The target is a portion of PLASTID MOVEMENT IMPAIRED 1 (PMI1), a protein from Arabidopsis thaliana. Its binding site consists of β-strands and neighboring loops that offer backbone groups, charges and hydrophobic side chains.

Target sequence: LVRIGMQKLSCLLSVEVVAAQNLPASMNGLRLGVCVRKKETKDGAVQTMPCRVSQGSADFEETLFIKCHVYYSPANGKGSPAKFEARPFLFYLFAVDAKELEFGRHVVDLSELIQESVEKMNYEGARVRQWDMNWGLSGKAKGGELALKLGFQI

The binder is a 120-residue nanobody with this starting sequence: EVQLVESGGGLVQPGGSLRLSCAASGFTFSSEYWIGWVRRAPGKGEELVARISGSGDSTSYADSVKGRFTISADISKNTAYLQMNSLRVEDTAVYYCARDSGYEYGFDYWGQGTLVTVSS

Here is the predicted structure of the unmutated complex.
């Protein structure tokens, strides 16, 4: 038994894929996508529709919503806070027609976002549920960046 | 053999709502296929509006409609829906239901389209 004493939290992960930008001119005309999936498995992968690079930018302007679960140990009355089991997601840019190209991979653990949201609420009374990400790209996209906004709903 | 039939289009005032339906036949909704709504405004190309996975677990929206439109599916009726709220004049278009296999990065079957006109 993997999760004795834990409870299951149903979450909706939101991924607003803004743009890949500052791309080298050699990438103009490529069709790009952004893939999001659980790091441990390949099932349940979700990706944007293809977006063609023009003048160094692929402007996706698409938001993905992914149903998922996070297990946690509840807070107790003795001051122990809730603890969330790791739930890492893998993010990467890909070229639709040239899948051998790699532009880097990024991992975000949803449990850490949830934990940060809980802590900010407890410490500052702030409801932080959106995180702006601007990730440097590698490979043929070196010098470029991938802009996303991550969030969750319970 | 595969068919997608849209219904529910019409004339509505800005701020109004419409619900589009897409009845599918020749295949069943499954994790293998996504169902999407694509629109073509007069003189403009295709614009993705929304997609839903056949399992219903994942959706996507163009940011221009996010928060106003909701895609859903009723697997028992093999039908997808697009609830359109807070409609604007720029939402005027022919709306097409389409099937996305995912593996080909595009839509392989299209419905006939249903016209939505948002005008005061």
């Amino acid at each position: 038994l993997v999760r004795i004493g834990m409870q299951k939290l149903s979450c909706l992960l939101s991924v607003e894929v803004v743009a890949a930008q500052n791309l080298p001119a050699s990438m103009n005309g490529l069709r790009l996508g952004v893939c999001v999936r659980k790091k441990e498995t390949k099932d349940g992968a979700v990706q944007t529709m293809p977006c063609r690079v023009s003048q160094g930018s692929a402007d996706f302007e698409e938001t993905l919503f992914i149903k998922c679960h996070v297990y946690y140990s509840p807070a107790n009355g003795k001051g122990s806070p809730a603890k969330f089991e790791a739930r890492p997601f893998l993010f990467y840019l890909f070229a639709v027609d040239a899948k051998e190209l790699e532009f880097g991979r990024h991992v975000v653990d949803l449990s850490e976002l949830i934990q940060e949201s809980v802590e900010k609420m407890n410490y500052e009374g702030a409801r932080v549920r959106q995180w702006d990400m601007n990730w440097g790209l590698s490979g043929k996209a070196k010098g470029g960046e991938l802009a996303l906004k991550l969030g969750f709903q319970i | 053999e595969v068919q997608l039939v849209e219904s529910g289009g019409g004339l509505v005032q800005p701020g109004g709502s419409l619900r589009l339906s897409c009845a599918a036949s020749g295949f069943t909704f499954s994790s293998e296929y996504w169902i999407g709504w694509v629109r073509r405004a007069p003189g403009k190309g295709e614009e993705l509006v929304a997609r839903i996975s056949g399992s219903g677990d994942s959706t996507s929206y163009a940011d221009s409609v996010k928060g106003r439109f909701t895609i859903s599916a009723d697997i028992s009726k093999n039908t997808a829906y697009l609830q359109m709220n807070s409609l604007r004049v720029e939402d005027t278009a022919v709306y097409y239901c389409a099937r996305d296999s995912g593996y080909e990065y595009g839509f392989d079957y299209w419905g006939q389209g249903t016209l939505v006109t948002v005008s005061s």

All structures and binding outcomes here come from computation, not measurement. Numbering runs sequentially along each chain rather than following an antibody scheme.

Initially, binder Asp57, Thr59, Tyr61 and Asp63 pair backbone to backbone with target Lys67, Phe65, Thr63 and Glu61, respectively, like neighboring strands in a sheet. Each design is compared with the baseline, the best design so far.

## Design 1: T59I and F107W

Binder Thr59, in CDR2, bonds through its backbone to target Phe65, while Phe107, in CDR3, rests against target Met49.

Predicted affinity is essentially unchanged, and neither substitution is kept. Both new residues preserve these contacts, probably because backbone pairing does not require threonine and tryptophan remains an aromatic partner for methionine.

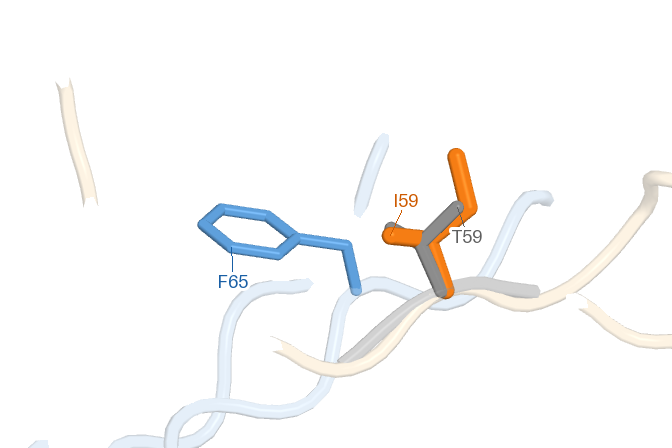
T59I beside target Phe65, with the old side chain gray, the new one orange and the target blue. Throughout, dashed lines are the polar contacts of just the one model drawn; the text goes by what most predictions agree on, which may be fewer bonds.

## Design 2: Y105L and G106S

In the binder's CDR3, Tyr105 grazes target Val96, and Gly106 has no stable contact.

Predicted affinity holds level, so the baseline stays. Leu105 lies against target Gln47, Pro50 and Phe94, and Ser106 remains unengaged. Binder Ser60 loses packing with target Glu62 and Leu64, which may offset the new contacts.

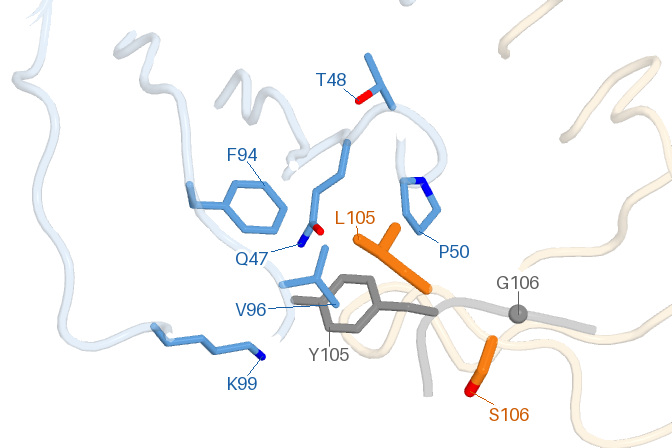
Y105L and G106S with target Gln47, Pro50, Phe94 and Val96.

## Design 3: Y103E, E104L and G106S

None of the three original CDR3 residues touches the target consistently.

The substitutions leave predicted affinity about the same and are dropped. Binder Tyr105 gains contact with target Pro50, but the replacements themselves find no partners, which probably limits their effect.

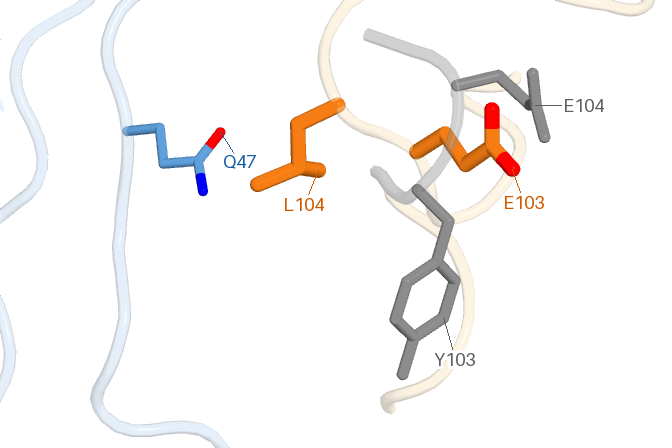
Y103E and E104L with target Gln47, the old binder overlaid on the new pose.

## Design 4: S101T, Y105L and G106D

Of these CDR3 residues, only Tyr105 reaches the target, brushing its Val96.

Predicted affinity decreases sharply, and the starting design remains the baseline. The binder has no reliable placement, so contacts cannot explain the loss. Since design 2 tolerates Y105L, suspicion falls on S101T, G106D or the combination, perhaps through altered loop shape.

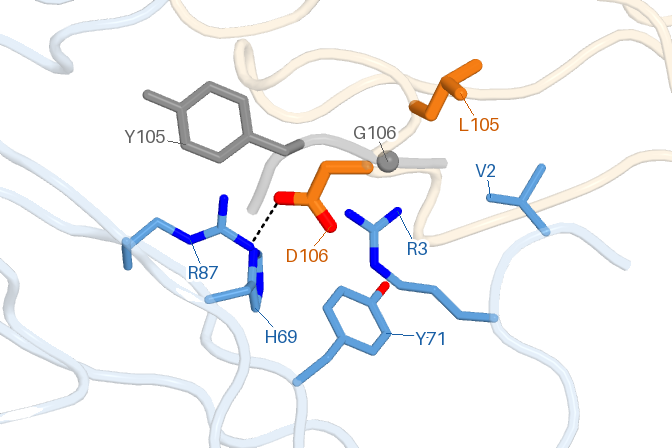
G106D and Y105L with target Val2, Arg3, His69, Tyr71 and Arg87, the old binder overlaid on the new pose.

## Design 5: D63N, G102P and G106S

The binder's framework Asp63 hydrogen-bonds with target Glu61 and Thr63, but sits among three target acids: Glu16, Glu61 and Glu62. In CDR3, Gly102 skims target Gln47, and Gly106 has no regular partner.

Predicted affinity increases, and all three substitutions enter the baseline. Asn63 keeps the backbone pairing and hydrogen-bonds to target Glu16, Glu61 and Thr63. Pro102 makes no lasting contact, Ser106 grazes target Met49, and binder Tyr105 meets target Pro50. Replacing a repelled carboxylate with a similarly sized, neutral hydrogen-bond donor is a plausible explanation, although no design isolates D63N.

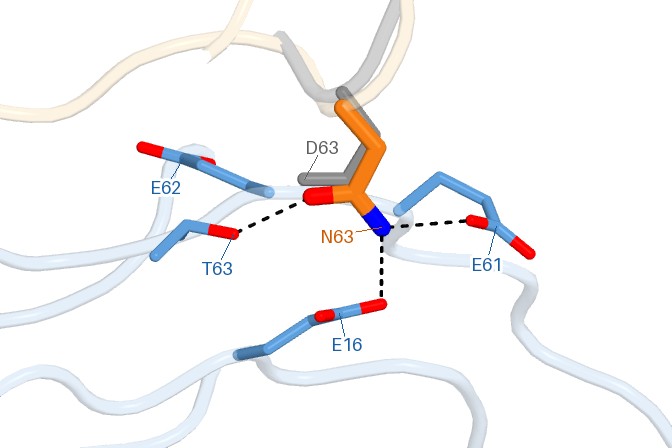
D63N among target Glu16, Glu61, Glu62 and Thr63.

## Design 6: S58Y, Y103E and E104L

In the current baseline, CDR2 Ser58 touches target Val46, while binder Tyr103 and Glu104 lack stable contacts.

With no appreciable change in predicted affinity, the baseline stands. Tyr58 spans target Gly44, Val46 and Ile66, Glu103 brushes target Lys99, and Leu104 stays free. The contacts do not explain why broader packing brings no benefit.

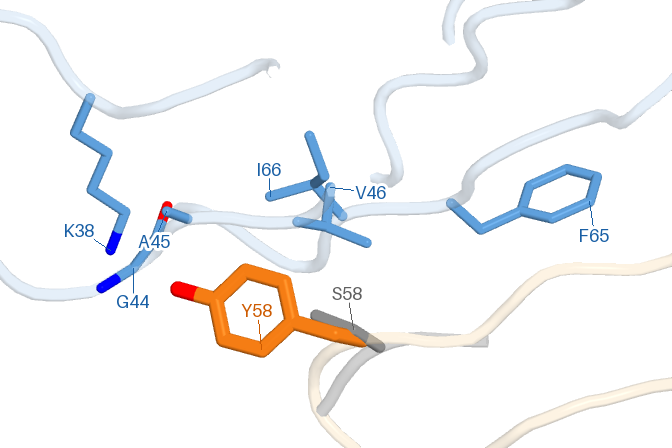
S58Y near target Gly44, Val46 and Ile66.

## Design 7: S58Y and T59I

These CDR2 neighbors face different target strands: Ser58 contacts target Val46, and Thr59 pairs with target Phe65.

Predicted affinity is about the same, and the pair is set aside. Tyr58 covers target Gly44, Ala45, Val46 and Ile66 and bonds to the backbone of target Asp43, while Ile59 maintains the pairing. Binder Pro102 also gains a backbone hydrogen bond to target Gln47. New polar contacts may merely repay the cost of displacing water.

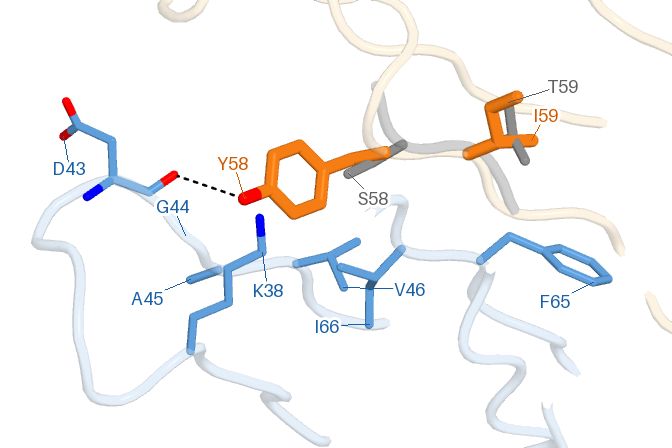
S58Y and T59I with target Asp43, Val46, Phe65 and Ile66.

## Design 8: S58Y and Y105W

Binder Ser58 touches target Val46. Binder Tyr105 now lies against target Gln47, Pro50, Phe94, Val96 and Lys99, hydrogen-bonding to the lysine.

Predicted affinity decreases, so neither substitution is retained. Tyr58 again spreads out, adding hydrogen bonds to target Lys38 and Asp43. Trp105 bonds to target Gln47 but loses target Lys99, and binder Leu48 leaves target Glu62. Because S58Y is tolerated elsewhere, the bulkier indole is the likelier cause, though it is not tested alone.

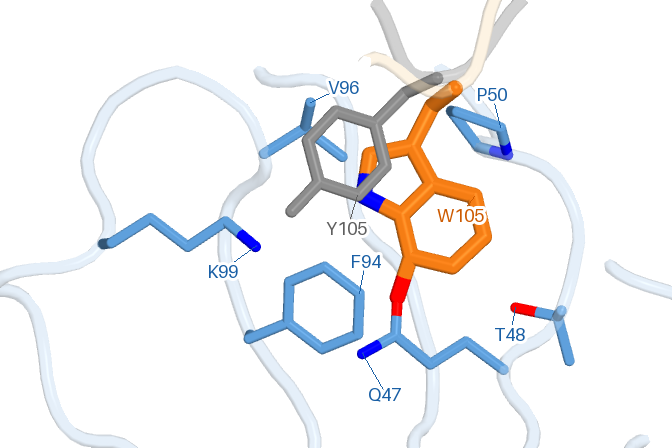
Y105W with target Gln47, Pro50, Phe94, Val96 and Lys99.

## Design 9: F29V, S58Y and Y103S

Neither Phe29 in CDR1 nor Tyr103 in CDR3 has a steady partner, and binder Ser58 contacts target Val46.

Together the substitutions increase predicted affinity and are carried forward. Tyr58 covers target Gly44, Ala45, Val46 and Ile66, while Val29 and Ser103 remain unengaged. Binder Asp57 adds packing against target Lys67, and binder Asn63 and Pro102 add hydrogen bonds to target Thr63 and Gln47. Design 7 gains similar contacts without benefit, so indirect effects from binder positions 29 or 103 may contribute.

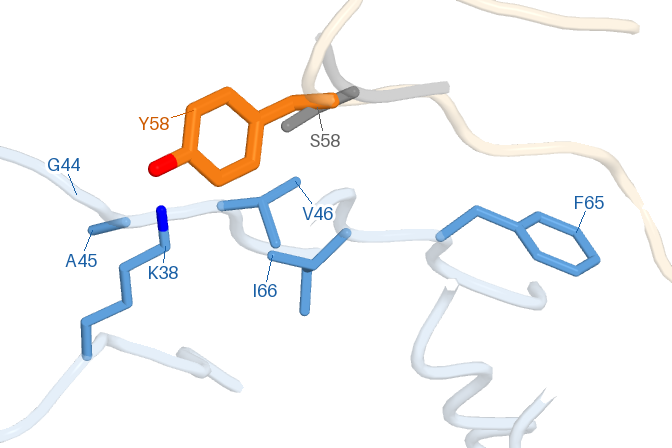
S58Y beside target Gly44, Ala45, Val46 and Ile66.

## Design 10: S103Y

This substitution returns binder Ser103, which has no consistent target contact, to tyrosine.

A slight decrease in predicted affinity follows, and serine stays. Tyr103 finds no partner either, but binder Pro102 loses its bond to target Gln47. The reversal isolates a small advantage for serine, possibly through CDR3 conformation.

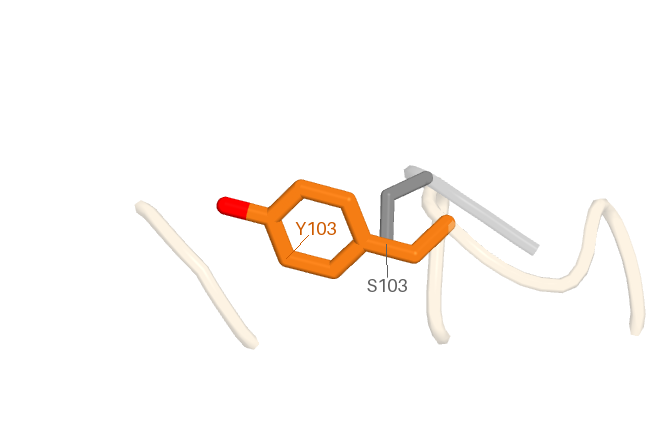
S103Y, with no target residue near enough to draw.

## Design 11: E32N and D100Y

Glu32 in CDR1 has no stable contact, and Asp100 in CDR3 only grazes target Met49.

Predicted affinity increases slightly, making this the baseline. Asn32 remains unengaged, whereas Tyr100 settles against target Met49. An aromatic ring probably suits methionine better than a carboxylate does, and shedding two negative charges may help with a partly acidic site. The two contributions cannot be separated.

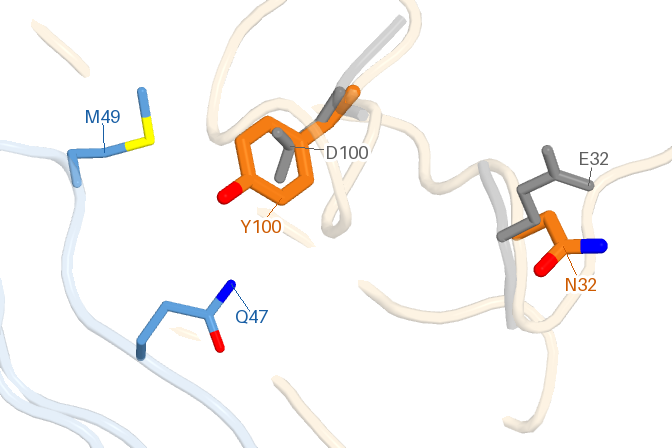
D100Y and E32N with target Gln47 and Met49.

## Design 12: V29I and N32R

Both original CDR1 residues lack persistent target contacts.

Predicted affinity hardly moves, and the baseline is retained. Ile29 and Arg32 make no steady contact either, which likely explains why even an added charge matters little.

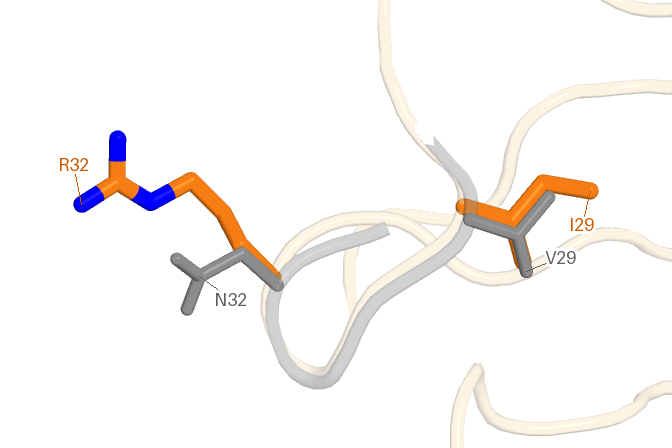
V29I and N32R, with no target residue close enough to show.

## Design 13: R51L and P102S

Arg51 in CDR2 forms a salt bridge with target Glu62, leans on target Met49 and bonds to the backbone of target Gln47. Binder Pro102 bonds to the same glutamine through its own backbone.

The decrease in predicted affinity is large, and both substitutions are discarded. Leu51 holds none of arginine's contacts, and Ser102 only brushes target Gln47. Binder Trp34, Asp57 and Ser60 also lose packing. Leucine lacks arginine's reach, charge and side-chain donors, making R51L the likely main cause, though P102S may contribute.

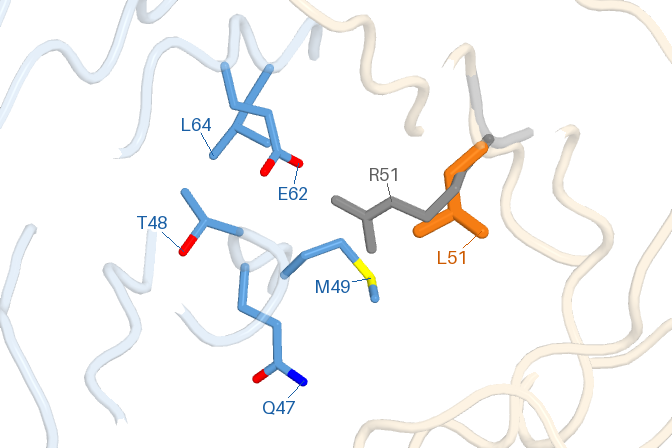
R51L with target Gln47, Met49 and Glu62.

## Design 14: T59M

Binder Thr59 pairs with the backbone of target Phe65.

Predicted affinity stays level, so threonine remains. Met59 keeps the pairing and adds packing against target Phe65 and Lys67, while binder Leu48 loses target Met49. As with isoleucine, the backbone seems to matter more here than the side chain.

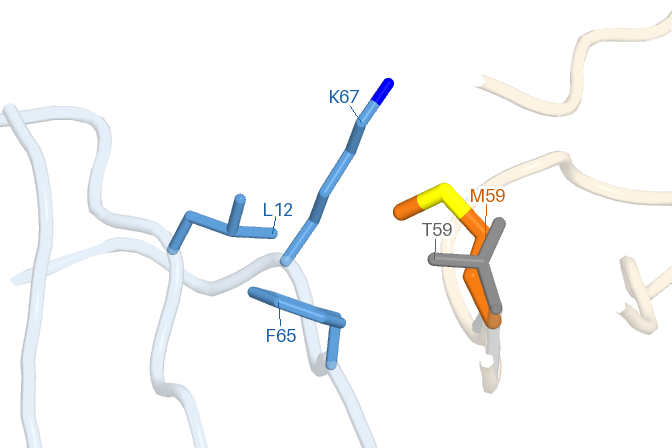
T59M with target Leu12, Phe65 and Lys67.

## Design 15: V29I and K66A

Binder Val29 has no regular contact. Framework Lys66 forms a salt bridge with target Glu16, hydrogen-bonds to target Thr63 and lies against target Phe65.

Predicted affinity shows little change, and neither substitution is adopted. Ile29 stays free, Ala66 merely grazes target Thr63, and binder Tyr100 gains a hydrogen bond to target Gln47. That bond may compensate, or competition with water may make the salt bridge worth little.

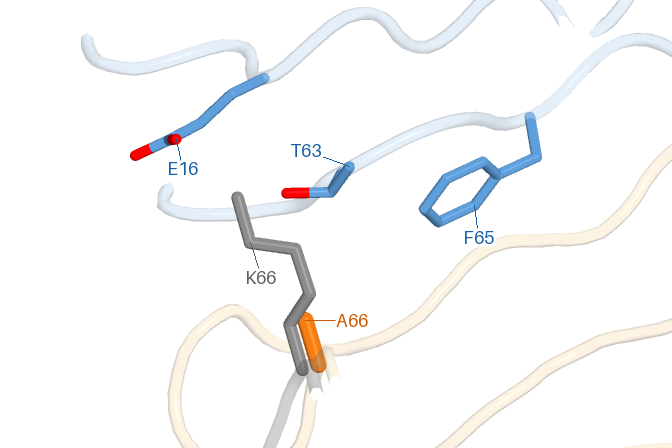
K66A with target Glu16, Thr63 and Phe65.

## What this target wants

Design 11 is the best overall, with a large increase in predicted affinity over the start and a confidently modelled interface. It carries F29V, E32N, S58Y, D63N, D100Y, G102P, Y103S and G106S.

Final sequence: EVQLVESGGGLVQPGGSLRLSCAASGFTVSSNYWIGWVRRAPGKGEELVARISGSGDYTSYANSVKGRFTISADISKNTAYLQMNSLRVEDTAVYYCARYSPSEYSFDYWGQGTLVTVSS

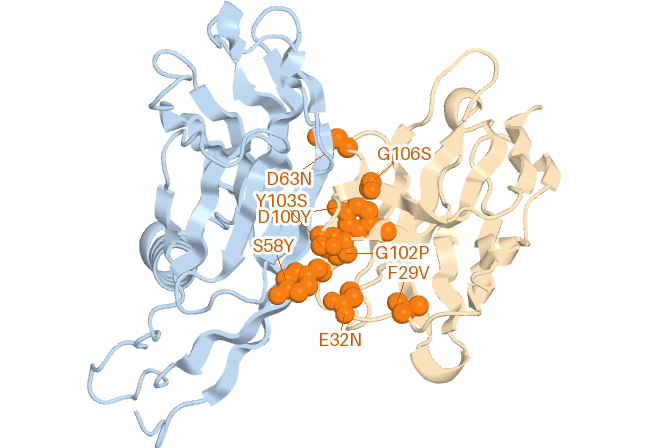
The final complex, with the target pale blue, the binder pale orange and side chains that differ from the start as orange spheres.

The predictions favor a binder whose positions 57, 59, 61 and 63 pair with the target's strand from Glu61 to Lys67. Facing the target's acids, they favor a long, positive arginine at binder position 51 and a neutral amide at 63. Aromatic binder residues cover the hydrophobic patches: Trp34 and Tyr58 at target Val46, Tyr100 and Phe107 at target Met49, and Tyr105 at target Pro50, Phe94 and Val96. Serine is slightly preferred to tyrosine at binder position 103, while positions 59 and 66 appear tolerant.

Most of the evidence comes from combined substitutions. With that caution, the predictions argue against an acid at binder position 63, tryptophan at 105, losing Arg51 together with Pro102, and combining S101T, Y105L and G106D.